# A nanobody against a RelE/ParE family toxin

The target is a type II toxin-antitoxin system RelE/ParE family toxin from Pseudomonadota: MRLVWSAMARNDRLRIMTVVAQDNPAAAVALDEAFRDKARRAARNPRLYKPGRCIETHEIVVTPNYVMIYQVQEDEVEILRILHARQQWP

The starting binder is a 124-residue nanobody: QVQLVESGGGLVQAGGSLKVSCAASGRTYSYGFMAWFRQAPGKEREFVSGILRSGSTYYADSVKGRFTISRDNTKNTVSLQMDSLKPEDTAVYYCAAGLLIRGFGGLRIEVDYWGQGTQVTVSS

Predicted complex (target, then binder):
């Protein structure tokens, strides 16, 4: 399926990279590659990842600290947000 | 980039009806949870109604049976039909796009995008 990033997800991605790169640029690159790679995997197999706590979405645990939220449409997967697991989890 | 544009607000007499609509630009129309909130003078913004991509609908207790939320895929709009209007329904009505989240205390809404609002005034 086609992979799409929402405006908020693109902003989340940039914000996370900026913060992480201040302390460890190599870790920031590795983390961003993990976001990209897991999003591409979801696009190839939209049912691979479990339904999320956000209703009618799926969630990808990228690291213990970061979760991506996506939705599935007819011909595409859209990454809606990248959230910090502890701050955004009820 | 992302715009939610409300329309249809106005002045109506108590007991009357009004329809407000939200046009979503870009990809926001298909976002996870589309909702209406309202804010009366001196009060905090409160949830009114929302709709999931599946068509499942949600209503605040204060509006159940009087308001109906719907989607129009041909116009990429989310609308709120408001019947049996009361003066306490007077508020600025905001379109929102976000996520509906299961939590310990029930459902919570995380709003990602807000519209500019449309005024609804119900005279007695």
């Amino acid at each position: 399926m086609r992979l799409v990033w929402s405006a908020m997800a693109r902003n989340d991605r940039l914000r996370i990279m900026t913060v992480v790169a201040q302390d460890n640029p190599a870790a920031a690159v590795a983390l961003d590659e993990a976001f990209r790679d897991k999003a591409r995997r979801a696009a190839r197999n939209p049912r691979l990842y479990k339904p999320g706590r956000c209703i009618e979405t799926h969630e990808i645990v990228v690291t213990p600290n970061y979760v991506m939220i996506y939705q599935v449409q007819e011909d595409e997967v859209e990454i809606l947000r990248i959230l910090h697991a502890r701050q955004q989890w009820p | 980039q992302v715009q939610l544009v409300e329309s249809g607000g106005g002045l109506v007499q108590a007991g009357g009806s009004l329809k407000v609509s939200c046009a979503a630009s870009g990809r926001t129309y298909s976002y996870g949870f589309m909702a209406w909130f309202r804010q009366a003078p001196g009060k905090e913004r409160e949830f009114v109604s929302g709709i999931l991509r599946s068509g499942s609908t949600y209503y605040a207790d204060s509006v159940k049976g009087r308001f109906t939320i719907s989607r129009d895929n041909t116009k990429n709009t989310v609308s709120l039909q408001m019947d049996s209007l009361k003066p306490e329904d007077t508020a600025v009505y905001y379109c929102a796009a976000g996520l509906l989240i299961r939590g310990f205390g029930g459902l919570r809404i995380e709003v990602d995008y807000w519209g500019q609002g449309t005024q609804v005034t119900v005279s007695s």

Numbering is sequential along each chain, with no antibody scheme. The site on the toxin spans a strand surface carrying I69, Q71, L80, R81 and L83, and a loop running from R53 to T57. Around these lie helical M8, the acidic pair E76 and E78, and loop residues W89 and P90. The nanobody's CDR1 meets the strands, CDR2 and CDR3 share the R53 to T57 loop, and CDR3 also reaches M8 and R81.

All structures and binding effects here are computed, and experiments would be needed to confirm them.

## Round 1: position 52

Replacing L with H at position 52 in CDR2 is predicted to be very damaging. The leucine rests against target I55 and E56, whereas the histidine variant cannot be placed reliably on the toxin. A polar ring may suit I55 poorly, but there are no trustworthy new contacts to judge by. The starting design remains the running best.

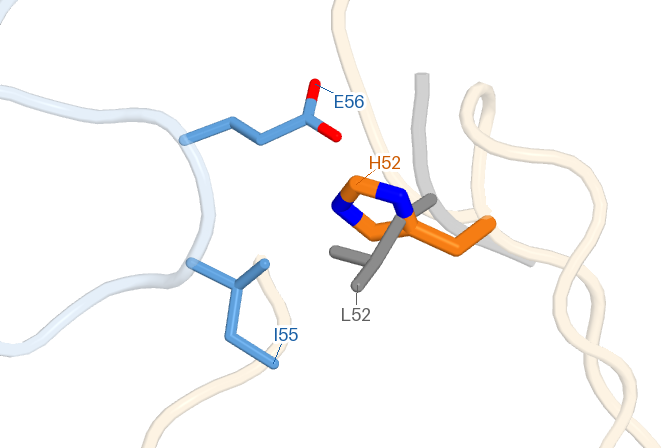
L to H at position 52, with the old side chain in gray, the new one in orange and target I55 and E56 in blue. These views use one predicted model apiece and draw its polar contacts as dashes; the discussion ignores those that don't recur across predictions.

## Round 2: position 32

G to P at position 32 in CDR1 is computed to be favorable and becomes the running best. Glycine offers only a backbone hydrogen bond to target Q71. Proline trades that bond for a ring lying against target T57, Q71 and L80, probably filling space while stiffening the loop. Nearby, binder Y29 engages target Q73 and E76, while binder R27 leaves target R2, V4 and E76 in this model.

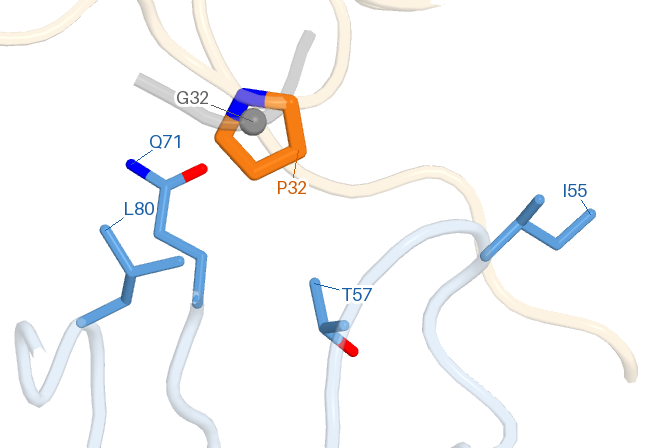
G to P at position 32, with target I55, T57, Q71 and L80.

## Round 3: positions 101 and 103

With I to F at position 101 and G to F at position 103, both in CDR3, the nanobody is predicted to bind more tightly. F101 keeps the isoleucine's contacts with target R53, C54 and P90 and extends to L83 and W89. Binder F103 and R108 both settle against target P90. Better coverage of this nonpolar patch is the likely benefit, though neither replacement can be credited alone. Both are carried forward.

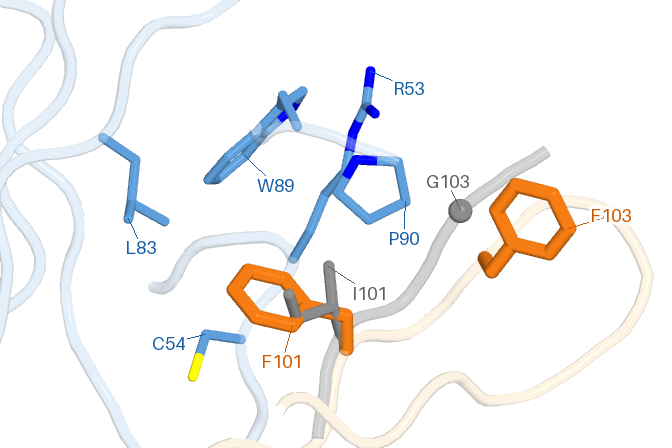
I to F at position 101 and G to F at position 103, with target R53, C54, L83, W89 and P90.

## Round 4: positions 103 and 112

F to M at position 103 and D to W at position 112, both in CDR3, are computed to be unfavorable and are dropped. Methionine only grazes target W89 and P90. Tryptophan spreads over target M8, L80 and R81, but forfeits the aspartate's salt bridge to R81 as several other contacts shift. The added bulk apparently fails to repay what is lost.

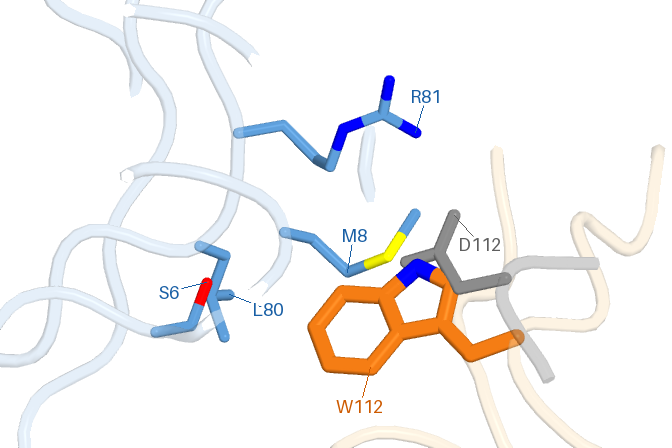
D to W at position 112, with target S6, M8, L80 and R81.

## Round 5: positions 27 and 100

Much weaker binding is predicted for R to G at position 27 in CDR1 with L to P at position 100 in CDR3. In the running best, R27 now forms a salt bridge with target E78, which glycine cannot supply. P100 retains both the contact and the main-chain hydrogen bond with target I55. The lost charge or altered loop flexibility could be responsible, and neither replacement is kept.

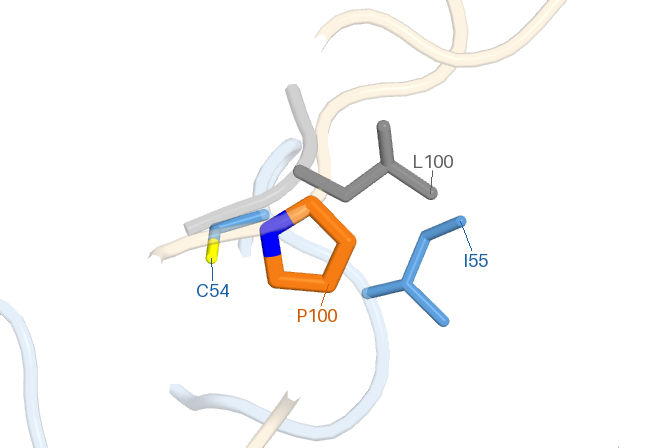
L to P at position 100, with target C54 and I55.

## Round 6: position 112

On its own, D to Y at position 112 is computed to be strongly unfavorable. Tyrosine still touches target M8, but the salt bridge to target R81 disappears, and binder Y31 comes away from target L80. This single replacement suggests that a negative charge opposite R81 matters, so far as it can be separated from the shift in CDR1. The aspartate stays.

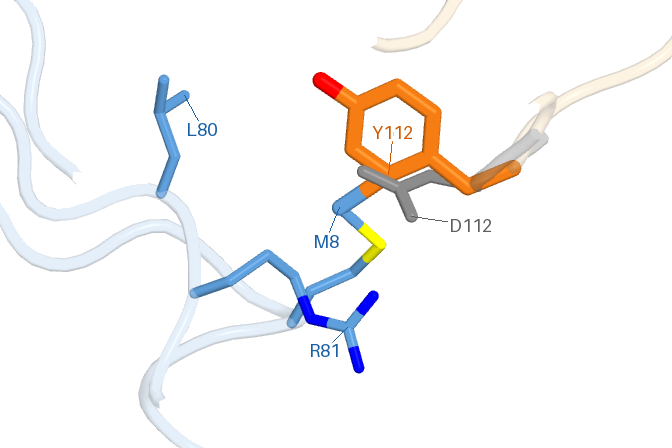
D to Y at position 112, with target M8, L80 and R81.

## Round 7: positions 34 and 110

M to L at position 34 in CDR1 and E to L at position 110 in CDR3 are together predicted to be advantageous, giving a new running best. Position 34 has no lasting contact with the toxin as either residue. E110 has none either, but L110 meets target L83. That hydrophobic pairing is a plausible source of the gain, although an internal effect of L34 cannot be excluded.

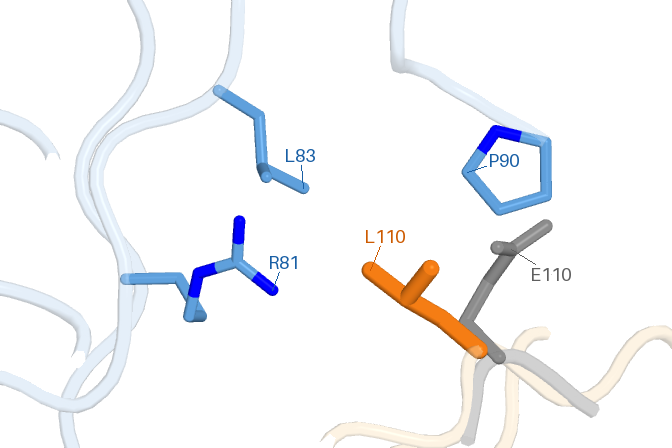
E to L at position 110, with target R81, L83 and P90.

## Round 8: positions 31 and 100

The variant with Y to T at position 31 in CDR1 and L to T at position 100 is predicted to bind far more weakly and is set aside. The shorter T31 loses the tyrosine's contact with target L80. T100 holds on to target I55, but the main-chain hydrogen bond from binder R102 to target R53 is lost. Both threonines offer less nonpolar surface, and a hydrogen bond gained between binder S30 and target Q73 seems insufficient compensation.

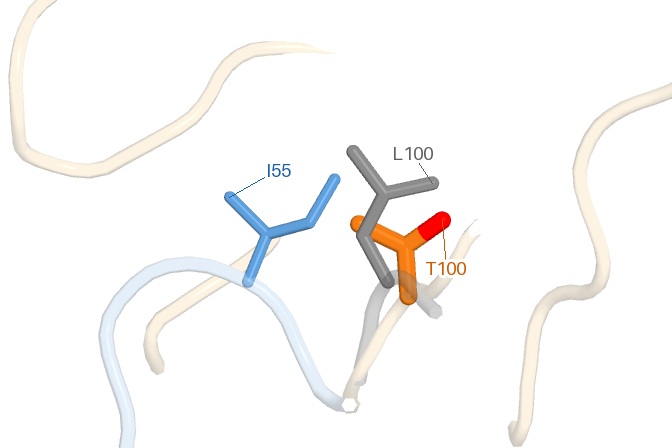
L to T at position 100, with target I55.

## Round 9: positions 53 and 112

R to F at position 53 in CDR2, paired with D to T at position 112, is predicted to be severely damaging. Binder F53 preserves the backbone hydrogen bond to target E56 but loses the arginine's contact with target Q73. T112 touches target M8 and no longer engages R81. The missing salt bridge echoes round 6, though the phenylalanine may add its own cost. The running best stands.

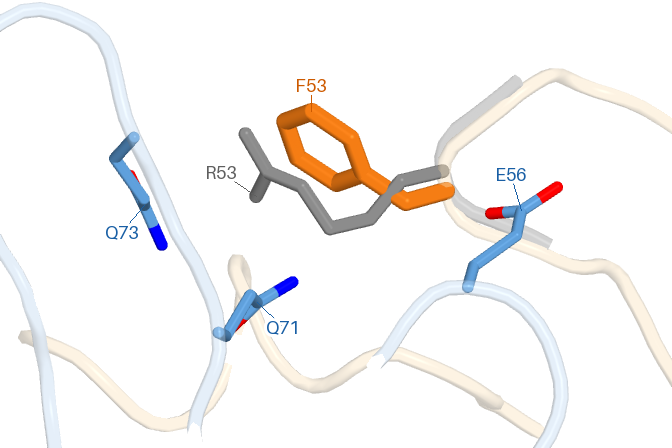
R to F at binder position 53, with target E56, Q71 and Q73.

## Round 10: position 33

F to A at position 33 in CDR1 is computed to be unfavorable, so phenylalanine remains. Neither residue makes a consistent contact with the toxin, leaving the result unexplained by the interface. The ring may support the nanobody's own loops.

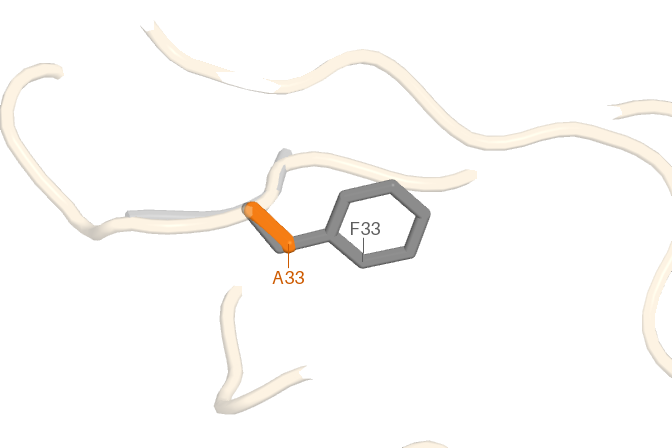
F to A at position 33, with no target residue near enough to be drawn.

## Round 11: position 100

L to I at position 100 is predicted to be tolerated, with essentially no change in binding. Isoleucine lies against target I55 and makes the same main-chain hydrogen bond. A similarly sized hydrophobic residue seems to serve equally well, and the running best keeps its leucine.

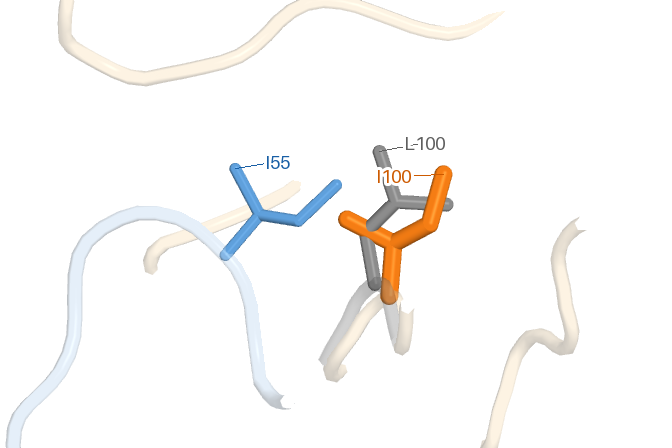
L to I at position 100, with target I55.

## Round 12: positions 100 and 113

Weaker binding is predicted when L to R at position 100 accompanies Y to F at position 113 in CDR3. R100 maintains the interactions with target I55, and F113 stays against target M8. A few contacts even appear elsewhere, so the contacts do not account for the decline. Placing a charge beside nonpolar I55 may be costly, as may removing the tyrosine hydroxyl. The pair is discarded.

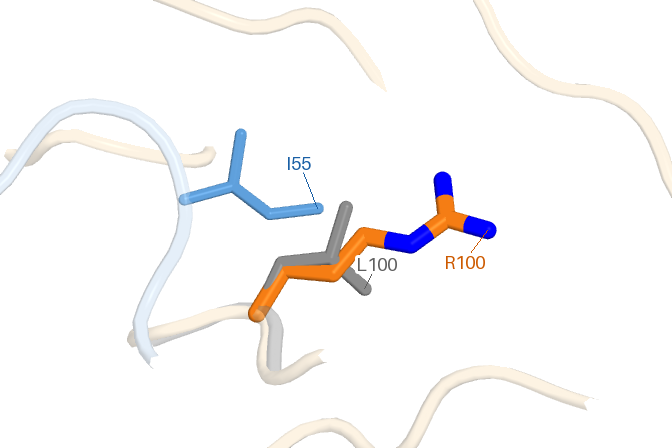
L to R at position 100, with target I55.

## Round 13: positions 101 and 112

Together, F to H at position 101 and D to N at position 112 are computed to be highly unfavorable and are not retained. In the running best, F101 spans target R53, C54, I69, W89 and P90, while the smaller, more polar histidine reaches only R53. Asparagine resembles aspartate in shape and still touches target M8, but lacks the charge to pair with target R81. The salt bridge from binder R27 to target E78 also goes. Any of these losses could contribute.

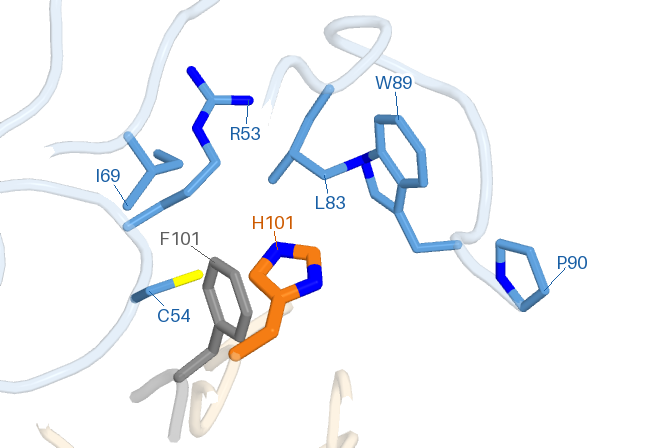
F to H at position 101, with target R53, C54, I69, L83, W89 and P90.

## Round 14: position 32

With P to S at position 32, the nanobody is predicted to bind much more weakly. Serine merely brushes target I55, T57 and Q71, where proline sits firmly against T57, Q71 and L80. Proline has now fared better than both glycine and serine, consistent with a benefit from its nonpolar ring and constrained backbone. It stays in place.

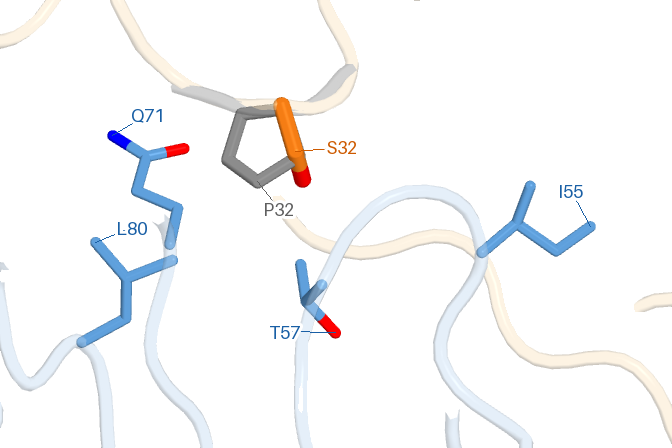
P to S at position 32, with target I55, T57, Q71 and L80.

## Round 15: positions 27 and 58

R to Y at position 27 and Y to L at position 58 in CDR2 are predicted to be damaging, and neither is adopted. In the running best, R27 pairs with target E76 and E78 despite the like charge of target R2 nearby. Y27 finds no stable partner, although binder Y29 picks up E76. Position 58 loses only a glancing contact with target I55, making the broken salt bridges the likelier cause.

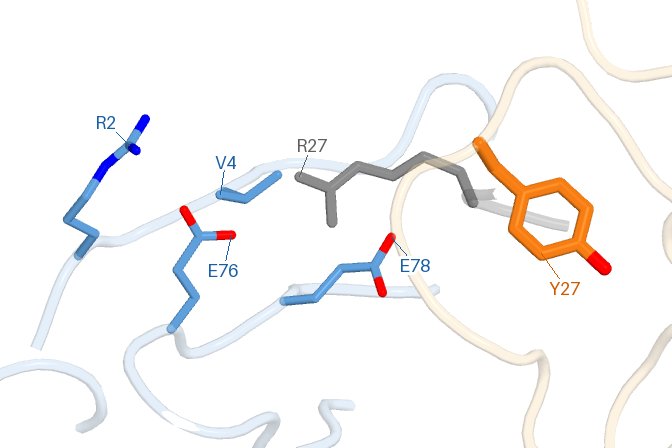
R to Y at position 27, with target R2, V4, E76 and E78.

## Round 16: position 58

Y to E at position 58 is computed to be about neutral. The tyrosine's faint contact with target I55 disappears, and glutamate makes no persistent contact of its own. Tolerance of such different chemistry suggests a peripheral position. The running best is unchanged.

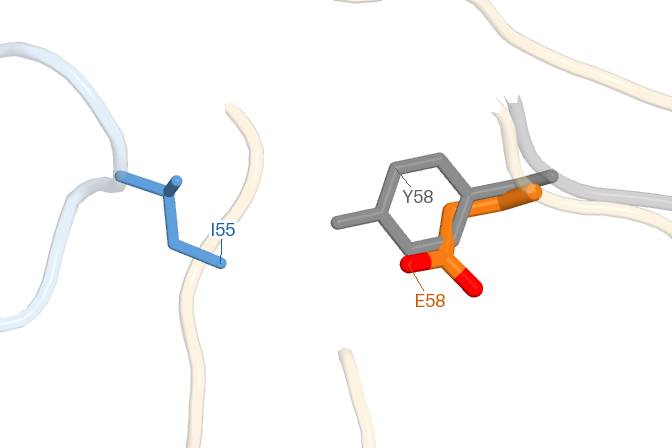
Y to E at position 58, with target I55.

## Round 17: positions 99 and 102

L to N at position 99 and R to L at position 102, both in CDR3, are predicted to be very damaging and are left out. L99 lies against target C54 and R81, whereas asparagine retains only C54. L102 still touches target I55 but loses the main-chain hydrogen bond to target R53. Since leucine has the same backbone groups as arginine, that loss suggests a shift in the loop, which either replacement could cause.

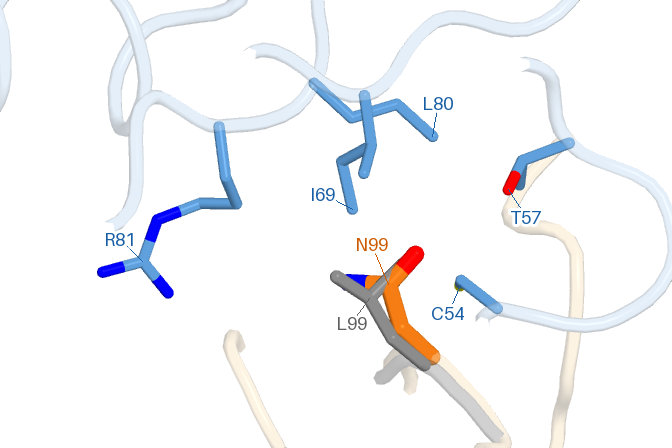
L to N at position 99, with target C54, T57, I69, L80 and R81.

## The final design and what the target wants

The best design overall comes from round 7: QVQLVESGGGLVQAGGSLKVSCAASGRTYSYPFLAWFRQAPGKEREFVSGILRSGSTYYADSVKGRFTISRDNTKNTVSLQMDSLKPEDTAVYYCAAGLLFRFFGGLRILVDYWGQGTQVTVSS

It carries G to P at position 32, M to L at position 34, I to F at position 101, G to F at position 103 and E to L at position 110. Its interface is modelled with confidence, and it is predicted to bind far more tightly than the starting nanobody.

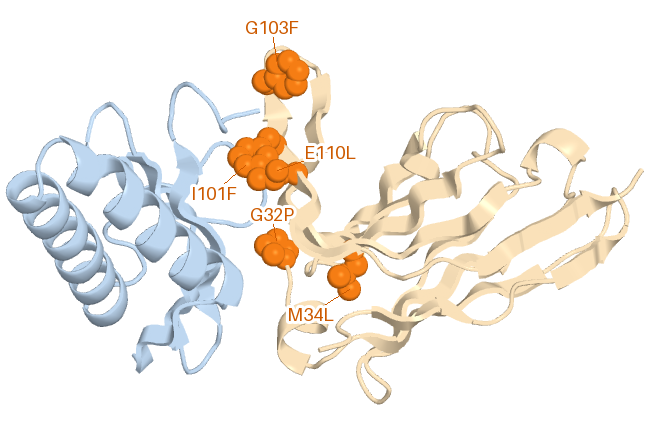
The final complex, with the target in pale blue, the binder in pale orange and the side chains that differ from the start as orange spheres.

The predictions favor nonpolar side chains fitted across the toxin's strands and adjoining loops. Binder P32 covers target T57, Q71 and L80, and has the clearest support from single replacements. Paired replacements point to binder F101 against target C54, I69, W89 and P90, L110 against L83, Y31 against L80, and L99 against C54 and R81. The separate contributions of binder L34 and F103 remain unresolved.

Around target I55, the models favor aliphatic residues: leucine at binder position 52, and leucine or isoleucine at 100. Backbone hydrogen bonds from binder positions 53, 54, 100 and 102 hold the same target loop. Elsewhere the preference is for complementary charge, with binder D112 facing target R81 and, less certainly, binder R27 facing target E76 and E78.

The predictions argue against trading those salt bridges for bulk, putting polar residues into the hydrophobic contacts, or trimming binder F33 to alanine simply because it lies away from the toxin. Binder position 58 appears to leave more room for variation.